Mutational analysis of a minibinder against parvalbumin

Target, parvalbumin from Gnathostomata: MSITDILTAADIASAVSQCSAVNSFCHKKFFTTCGLSKKSETDVKKVFKVLDQDQSGYIEDAELKLFLQSFSTGARELTEAETAAFLKAGDEDGDGMIGADEFWKLVSA

Starting minibinder: SPEAIALRNAVERLIKEAKSPELRNFLLDSLNVIDKYAGDELKVIELVGKLFREYGKDFYKKFKKEMREVKKAVRELARANQ

Computed backbone of the complex, before any changes:
Amino acid sequence: MSITDILTAADIASAVSQCSAVNSFCHKKFFTTCGLSKKSETDVKKVFKVLDQDQSGYIEDAELKLFLQSFSTGARELTEAETAAFLKAGDEDGDGMIGADEFWKLVSA
Amino acid sequence: SPEAIALRNAVERLIKEAKSPELRNFLLDSLNVIDKYAGDELKVIELVGKLFREYGKDFYKKFKKEMREVKKAVRELARANQ
Repeated sequence: MSITDILTAADIASAVSQCSAVNSFCHKKFFTTCGLSKKSETDVKKVFKVLDQDQSGYIEDAELKLFLQSFSTGARELTEAETAAFLKAGDEDGDGMIGADEFWKLVSA
Repeated sequence: SPEAIALRNAVERLIKEAKSPELRNFLLDSLNVIDKYAGDELKVIELVGKLFREYGKDFYKKFKKEMREVKKAVRELARANQ
């Protein structure tokens, strides 16, 4: 399954472009611009599975740093500050990881 | 492949270092998958990922250092097979 099965290439390009500047990434704005905030729980969780490259069911800081690259292979890494803020927003339990349910809540909030 | 060898080596080393039977069980399960499906790296990725999910989040948090090492090695194997 490819992310472009769920989100349009144009929306993805817009979202990635809007956060191309270092430390400009905002997860809420990204979800809105790429169209993910309008998708069903099922579709959002399909995107989560693409982000979860080792199929463990949990995304941690190392994978979040590469978040934009899952949408566009040439995209930059998130900075440590951006990664920490993203993780803090999604990590309800404070355990350093984001599961599928937490990701859905983060996208739909 | 070099990534599969790295995964196996990491799991073997962690088995030797493990002091908890619960951790050792996870690592032995992982090693069994790696050896049983040697040559089918996509299956190894799938089944080790399944072990992470079956053992669960509380287990992961209890052995976070070891789990992060195995997870990193699986991720490198997965990226090599894209």

All structures and effects on binding described here are computational predictions, and none was measured.

Mutant 1. R53Y was made in the starting design, which served as the baseline (the best design so far). Binder Arg53 had hydrogen-bonded to the backbone of target Gln55 and rested against target Ser56 and Gly57. The predicted effect on binding was strongly unfavorable, and the mutation was dropped. No reliable bound arrangement emerged. A rigid aromatic ring probably could not reach the loop backbone as the flexible arginine had.

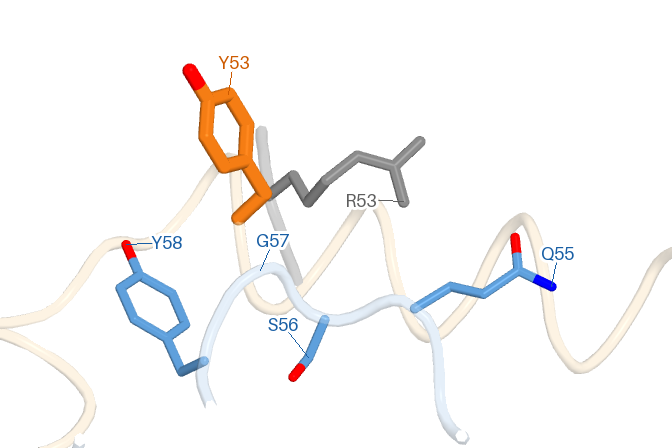
R53Y near target Gln55, Ser56, Gly57 and Tyr58, with the old side chain gray, the new one orange and target residues blue. Each close-up shows one of several predicted models, with close polar atoms joined by dashes; a bond that most other predictions lack is treated as absent in the text.

Mutant 2. K57E replaced binder Lys57, which formed salt bridges with target Asp93, Asp95 and Glu102, lay against target Tyr58 and Met97, and hydrogen-bonded to that tyrosine through its backbone. With K57E, modelled binding appeared diminished, so the baseline stood. The binder could not be placed with confidence, plausibly because a carboxylate now faced a cluster of like charges.

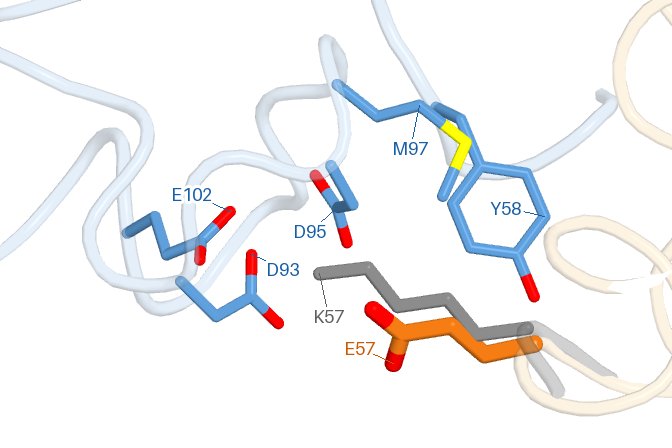
K57E beside target Tyr58, Asp93, Asp95, Met97 and Glu102.

Mutant 3. F52V+K57E combined the same charge reversal with a smaller residue at binder Phe52, which had leaned on target Ser56. The computed verdict was greatly reduced binding, and the pair was discarded. The pose was again uncertain. Since the decline exceeded that for K57E alone, losing the phenyl ring probably carried a cost of its own.

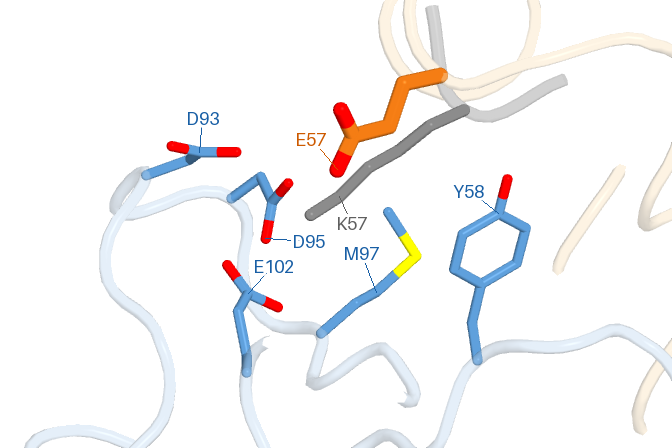
K57E, with the mutant laid onto the earlier design's pose, near target Tyr58, Asp93, Asp95, Met97 and Glu102.

Mutant 4. G56S+Y60K+A78Q altered binder Tyr60, which hydrogen-bonded to target Glu60 and lay against target Met97. Binder Gly56, in a loop, and Ala78 only grazed target Tyr58 and Gln53, respectively. Predicted binding was much weaker, and the baseline was kept. No dependable complex was obtained. Lysine may have covered the methionine poorly, or serine may have strained a turn suited to glycine, but the mutations were not separated.

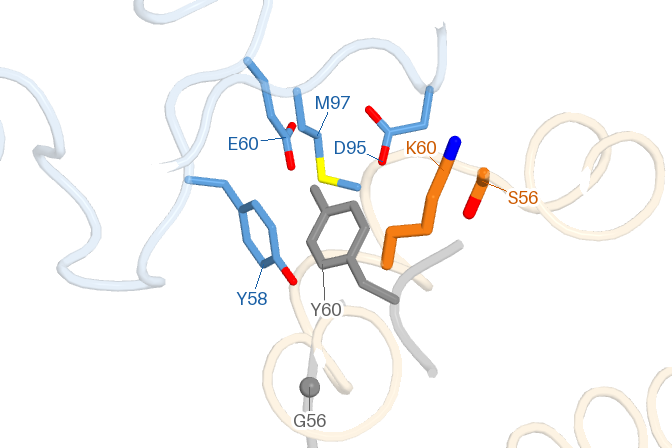
Y60K and G56S near target Tyr58, Glu60, Asp95 and Met97.

Mutant 5. K71R changed binder Lys71, which paired with target Asp54 and Glu63, lay against target Asp54 and Glu60, and hydrogen-bonded to target Ser56 and the Tyr58 backbone. Modelled engagement of the target intensified, and this mutant became the baseline. Arg71 kept those contacts and added a salt bridge to target Glu60, probably because its broad guanidinium group could serve more oxygen atoms at once. Elsewhere, binder Arg75 settled against target Gln53, while binder Lys57 and Lys64 lost hydrogen bonds involving backbone atoms and binder Arg68 lost its packing against target Glu60.

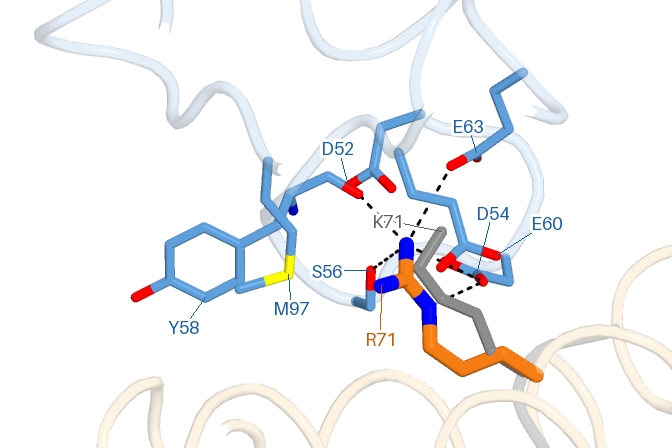
K71R among target Asp54, Ser56, Tyr58, Glu60 and Glu63.

Mutant 6. F52W+R53K+K57R made conservative exchanges at binder Phe52 and Arg53, both beside target Ser56, and at binder Lys57, in the acidic cluster around target Asp93. The mutant was predicted to be a weaker binder than the baseline and was set aside. Arg57 additionally reached target Asp91 and the Met97 backbone, but Trp52 scarcely met target Ser56, and Lys53 lacked the hydrogen bond to target Gln55. Those losses may have outweighed the gains, although the effect of Arg57 alone remained unknown.

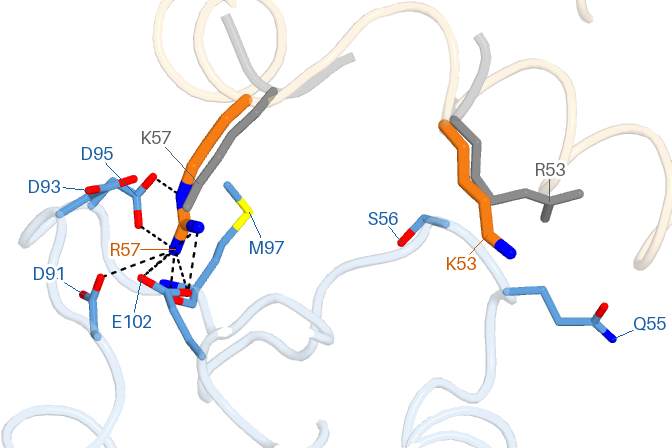
K57R and R53K near target Gln55, Ser56, Asp91, Asp93, Asp95, Met97 and Glu102.

Mutant 7. R68H replaced binder Arg68, which formed salt bridges with target Glu60 and Asp61. Its computed effect on binding was unfavorable, and arginine was retained. His68 only brushed target Glu60. Being shorter and mostly uncharged at neutral pH, histidine was presumably a poor partner for these carboxylates.

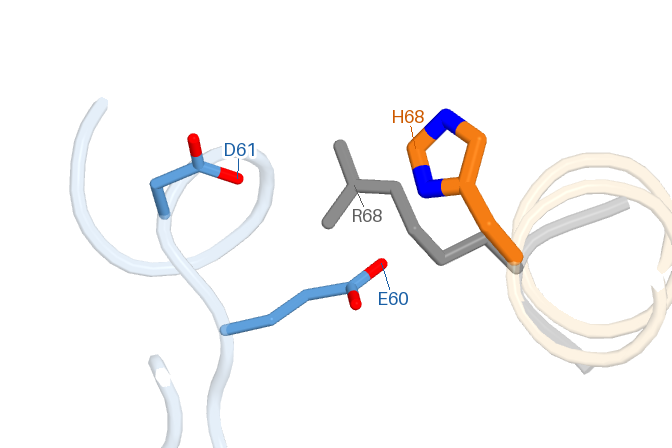
R68H beside target Glu60 and Asp61.

Mutant 8. K57V+R68K+V74I changed binder Lys57 and Arg68, both paired with target acids, and binder Val74, which abutted target Asp54. With these mutations, predicted binding appeared diminished, and none was kept. Lys68 and Ile74 preserved their predecessors' contacts, and binder Ile45 came against target Gln55. Val57 still touched target Asp95 and Met97 but lost the salt bridges and the contact with target Tyr58, making it the likeliest cause.

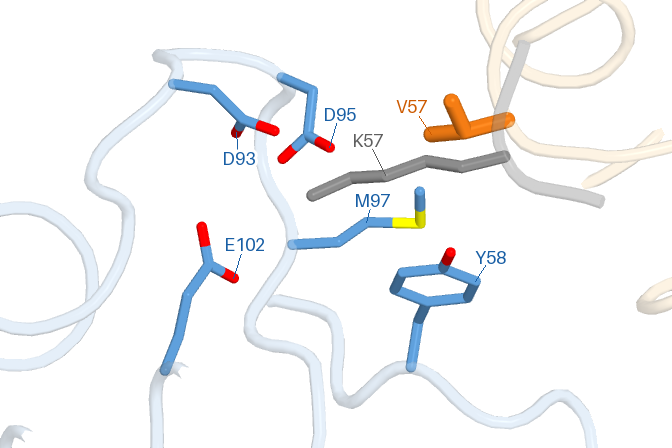
K57V near target Tyr58, Asp93, Asp95, Met97 and Glu102.

Mutant 9. P2R+D58E+Y60L changed binder Pro2 and Asp58, neither in steady contact with the target, and binder Tyr60, which by then only rested on target Met97. The computed verdict was improved binding, and all three mutations entered the baseline. Binder Arg2 and Glu58 made no lasting contact, whereas Leu60 nestled against both target Tyr58 and Met97. Binder Lys61 also reached that methionine, and binder Lys57 eased away from target Asp95. Leucine may have fitted this nonpolar patch better, but its contribution was not isolated.

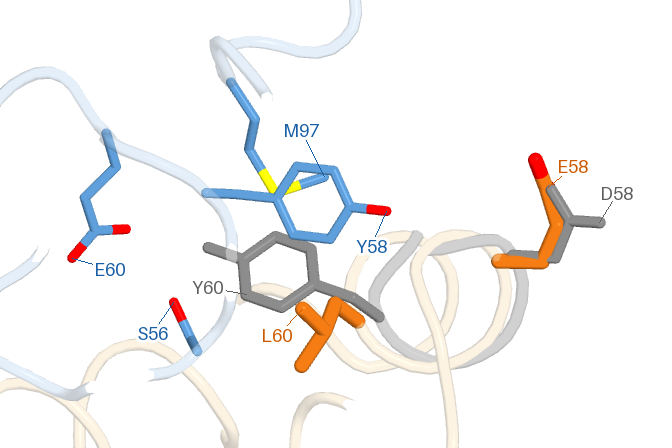
Y60L and D58E near target Ser56, Tyr58, Glu60 and Met97.

Mutant 10. F59I replaced binder Phe59, which had no persistent contact with the target. Predicted binding was about the same, and the baseline was left as it was. Ile59 likewise stayed clear of the target, suggesting that either hydrophobic residue could serve at this position.

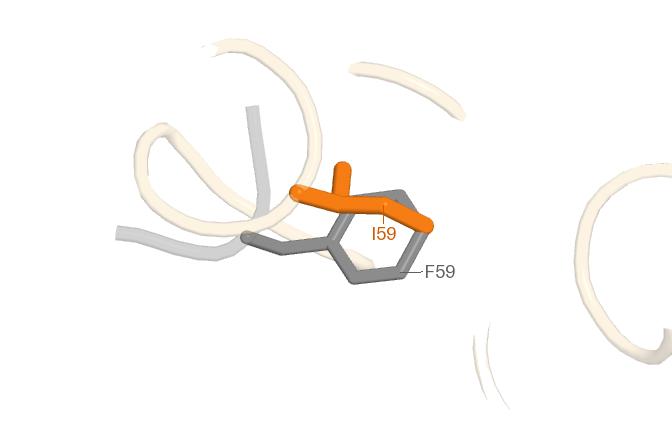
F59I, with no target residue close enough to be drawn.

Mutant 11. K64T+K72Q removed the charges of binder Lys64, which skimmed target Asp95 and Gly96, and binder Lys72, which made no steady contact. Modelled engagement of the target intensified, and the mutant became the baseline. Thr64 made no regular contact, Gln72 grazed target Ala62, and binder Arg75 gained a salt bridge to target Glu63. The mutated residues' own contacts did not explain the gain, which may have arisen indirectly through Arg75.

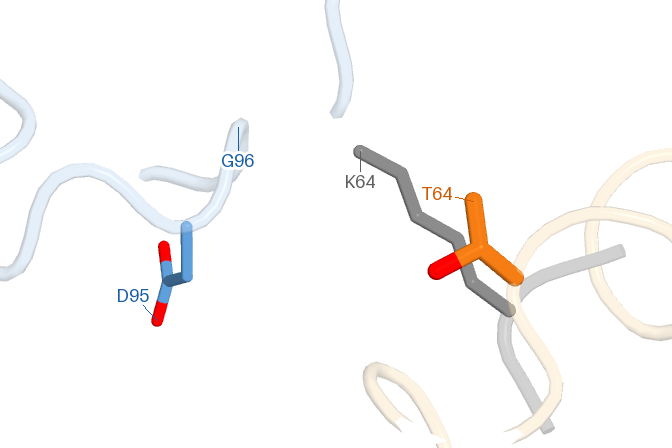
K64T near target Asp95 and Gly96.

Mutant 12. E46N+G49Y+R68Y altered binder Glu46, marginally in contact with target Gln55; binder Gly49, just reaching target Asp54, Gln55 and Ser56; and binder Arg68, paired with target Glu60 and Asp61. The mutant was predicted to be a far weaker binder and was discarded. It had no well-defined pose. Tyr49 may have crowded the target loop, and Tyr68, like the earlier histidine, lacked a dependable positive charge.

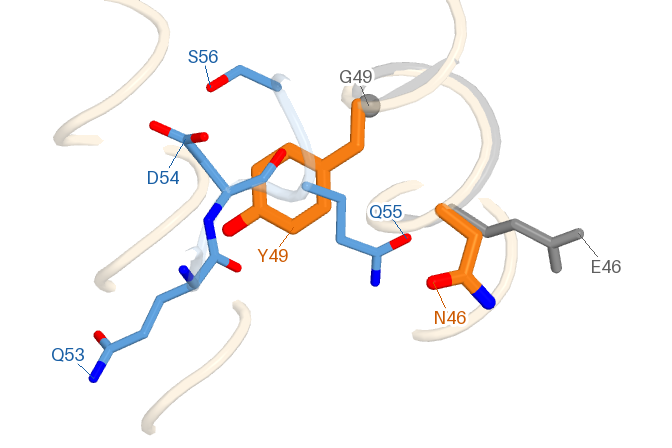
G49Y and E46N, with the mutant laid onto the earlier design's pose, near target Gln53, Asp54, Gln55 and Ser56.

Mutant 13. E46S+K57H+L60I changed the peripheral binder Glu46 together with binder Lys57 and Leu60. The latter two lay against target Tyr58 and Met97, and the lysine also paired with target Asp93 and Asp95. The predicted effect on binding was strongly unfavorable, so the baseline stood. Ser46 and Ile60 made much the same contacts as before, but His57 offered only a hydrogen bond to target Asp95 in place of the salt bridges, and binder Lys61 left target Met97. Loss of charge at position 57 probably contributed.

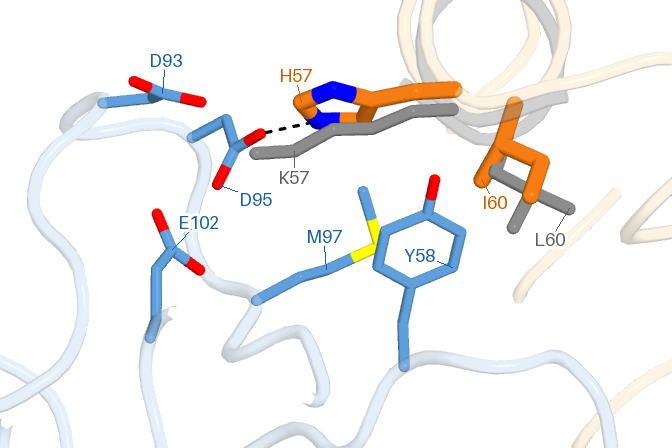
K57H and L60I near target Tyr58, Asp93, Asp95, Met97 and Glu102.

Mutant 14. F52Q+K57E+R75F changed binder Phe52, beside target Ser56, reversed the charge of binder Lys57, and replaced binder Arg75, which formed salt bridges with target Asp54, Glu60 and Glu63. With this set, modelled binding appeared greatly diminished, and it was not carried forward. The binder's placement was unresolved. K57E had already been unfavorable alone, and phenylalanine probably added to the loss by leaving more target carboxylates without a partner.

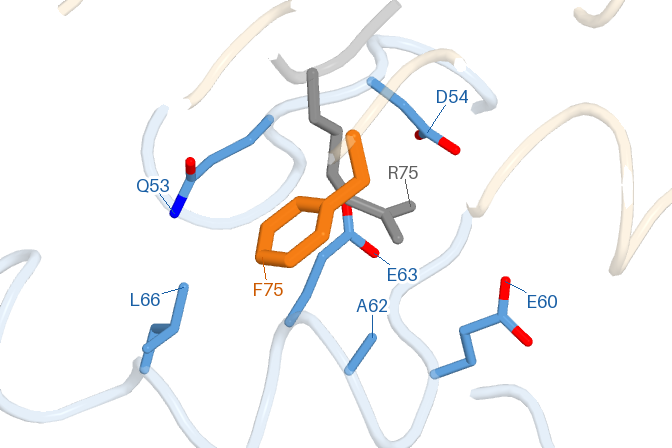
R75F near target Gln53, Asp54, Glu60 and Glu63.

Mutant 15. E46A+F52Y+L60Q altered binder Glu46, at the edge of target Gln55; binder Phe52, against target Ser56; and binder Leu60, against target Tyr58 and Met97. The computed verdict was greatly reduced binding, and the baseline was retained. No trustworthy pose was found. Glutamine, like lysine in mutant 4, may have been too polar for position 60, although the accompanying mutations could also have been responsible.

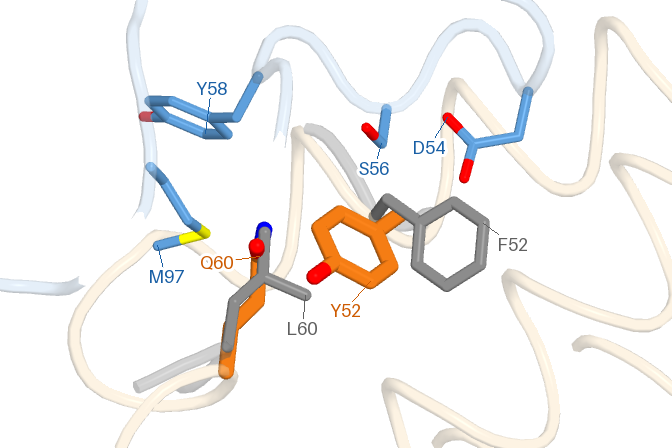
L60Q and F52Y near target Asp54, Ser56, Tyr58 and Met97.

Mutant 16. K61A shortened binder Lys61, which lay along target Asp95 and Met97 without forming a salt bridge. Predicted binding was much weaker, and lysine was kept. Ala61 no longer held contact with the target, and binder Arg53 shifted against target Gly57. The lysine's long chain probably helped cover the methionine, and its charge may have complemented the acidic loop even without direct pairing.

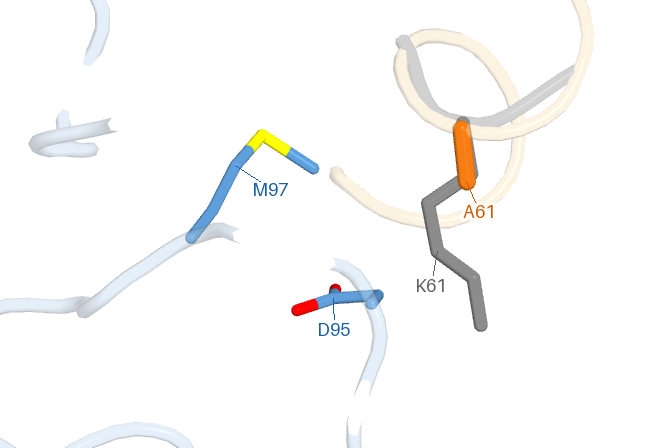
K61A beside target Asp95 and Met97.

Mutant 17. R71A+V74M changed binder Arg71, which engaged target Asp54, Ser56, Tyr58, Glu60 and Glu63, and binder Val74, next to target Asp54. Modelled engagement of the target waned sharply, and both mutations were dropped. The complex could not be modelled reliably. Alanine could supply none of the arginine's polar interactions, which was the likely cause, although V74M was not examined alone.

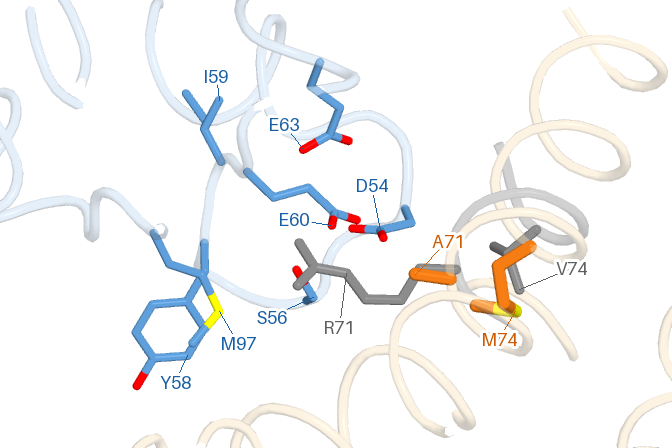
R71A and V74M near target Asp54, Ser56, Tyr58, Glu60 and Glu63.

Mutant 18. R53Q+K57D+V74A replaced binder Arg53, hydrogen-bonded to the target Gln55 backbone; binder Lys57, paired with target Asp93 and Asp95; and binder Val74, against target Asp54. The mutant was predicted to be a far weaker binder, and the baseline stood. Its position on the target was uncertain. Asp57 was presumably repelled as glutamate had been, and the other mutations may have loosened the hold on the neighboring target loop.

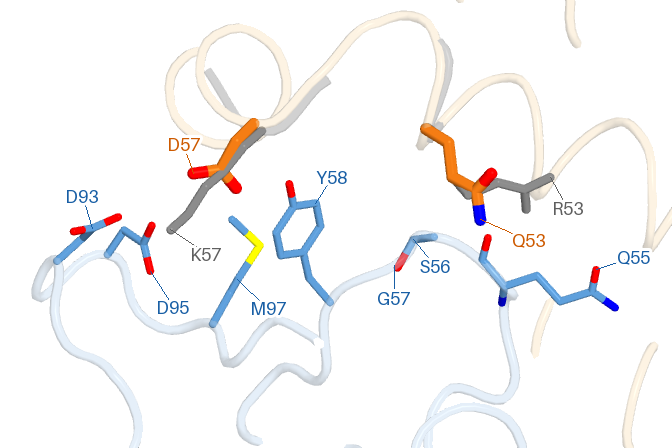
K57D and R53Q, with the mutant laid onto the earlier design's pose, near target Gln55, Ser56, Tyr58, Asp93, Asp95 and Met97.

Mutant 19. R71K restored the original lysine in place of binder Arg71, which bridged target Asp54, Glu60 and Glu63 and hydrogen-bonded to target Ser56 and the Tyr58 backbone. The predicted effect on binding was strongly unfavorable, and arginine was retained. No credible pose remained, although lysine had supported one in the starting design. In agreement with mutant 5, charge alone seemed not to match the guanidinium group, and the later mutations may have increased the binder's reliance on it.

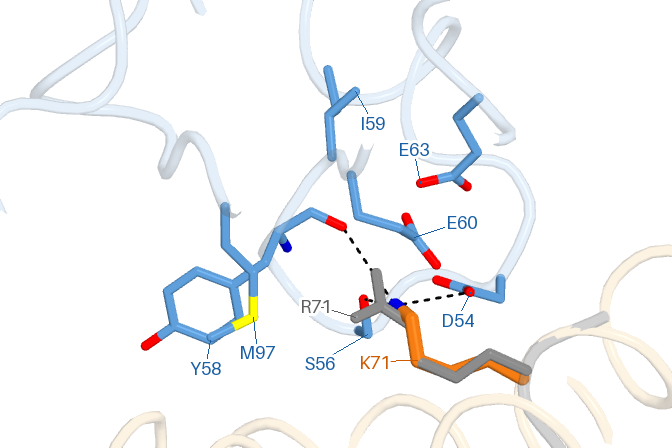
R71K among target Asp54, Ser56, Tyr58, Glu60 and Glu63.

The best design overall was mutant 11, which carried P2R+D58E+Y60L+K64T+K71R+K72Q. It had a confidently modelled interface and was predicted to bind far better than the starting design.

Final minibinder: SREAIALRNAVERLIKEAKSPELRNFLLDSLNVIDKYAGDELKVIELVGKLFREYGKEFLKKFTKEMREVRQAVRELARANQ

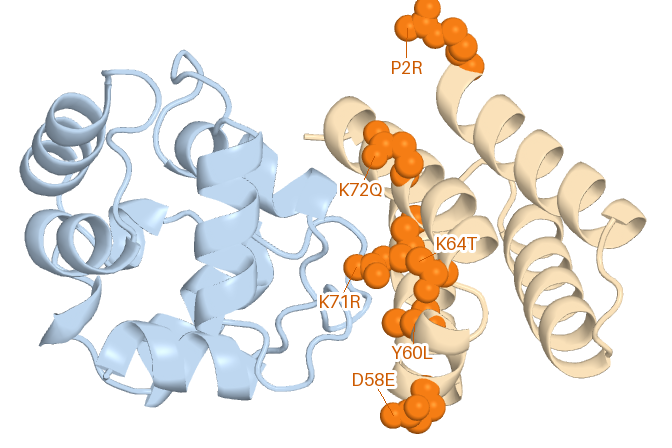
The whole final complex, with the target pale blue, the binder pale orange and the side chains that differ from the start shown as orange spheres.

Overall, the predictions favored long, positively charged side chains facing two acidic regions of parvalbumin. At the region formed by target Asp54, Glu60, Asp61 and Glu63, the clearest preference was for arginine over lysine at binder position 71, flanked by Arg68 and Arg75. Binder Val74 and Arg79 completed this side against target Asp54 and Gln53. At the region around target Asp93 and Asp95, the predictions favored Lys57 for its salt bridges and Lys61 for its packing.

Between these regions, target Tyr58 and Met97 appeared to suit a nonpolar residue such as binder Leu60, although that mutation was assessed only alongside others. Binder Phe52 and Arg53 lay against the target loop at Gln55 and Ser56, and every mutant that changed either was predicted to bind less well. Binder position 59 tolerated isoleucine, and the lysines at 64 and 72 were dispensable.

The predictions argued against acidic or neutral residues at binder position 57, histidine at 68, tyrosine at 53 and alanine at 61. On the less direct evidence of combined mutants, they also disfavored bulk at 49, lysine or glutamine at 60, and loss of charge at 71 or 75.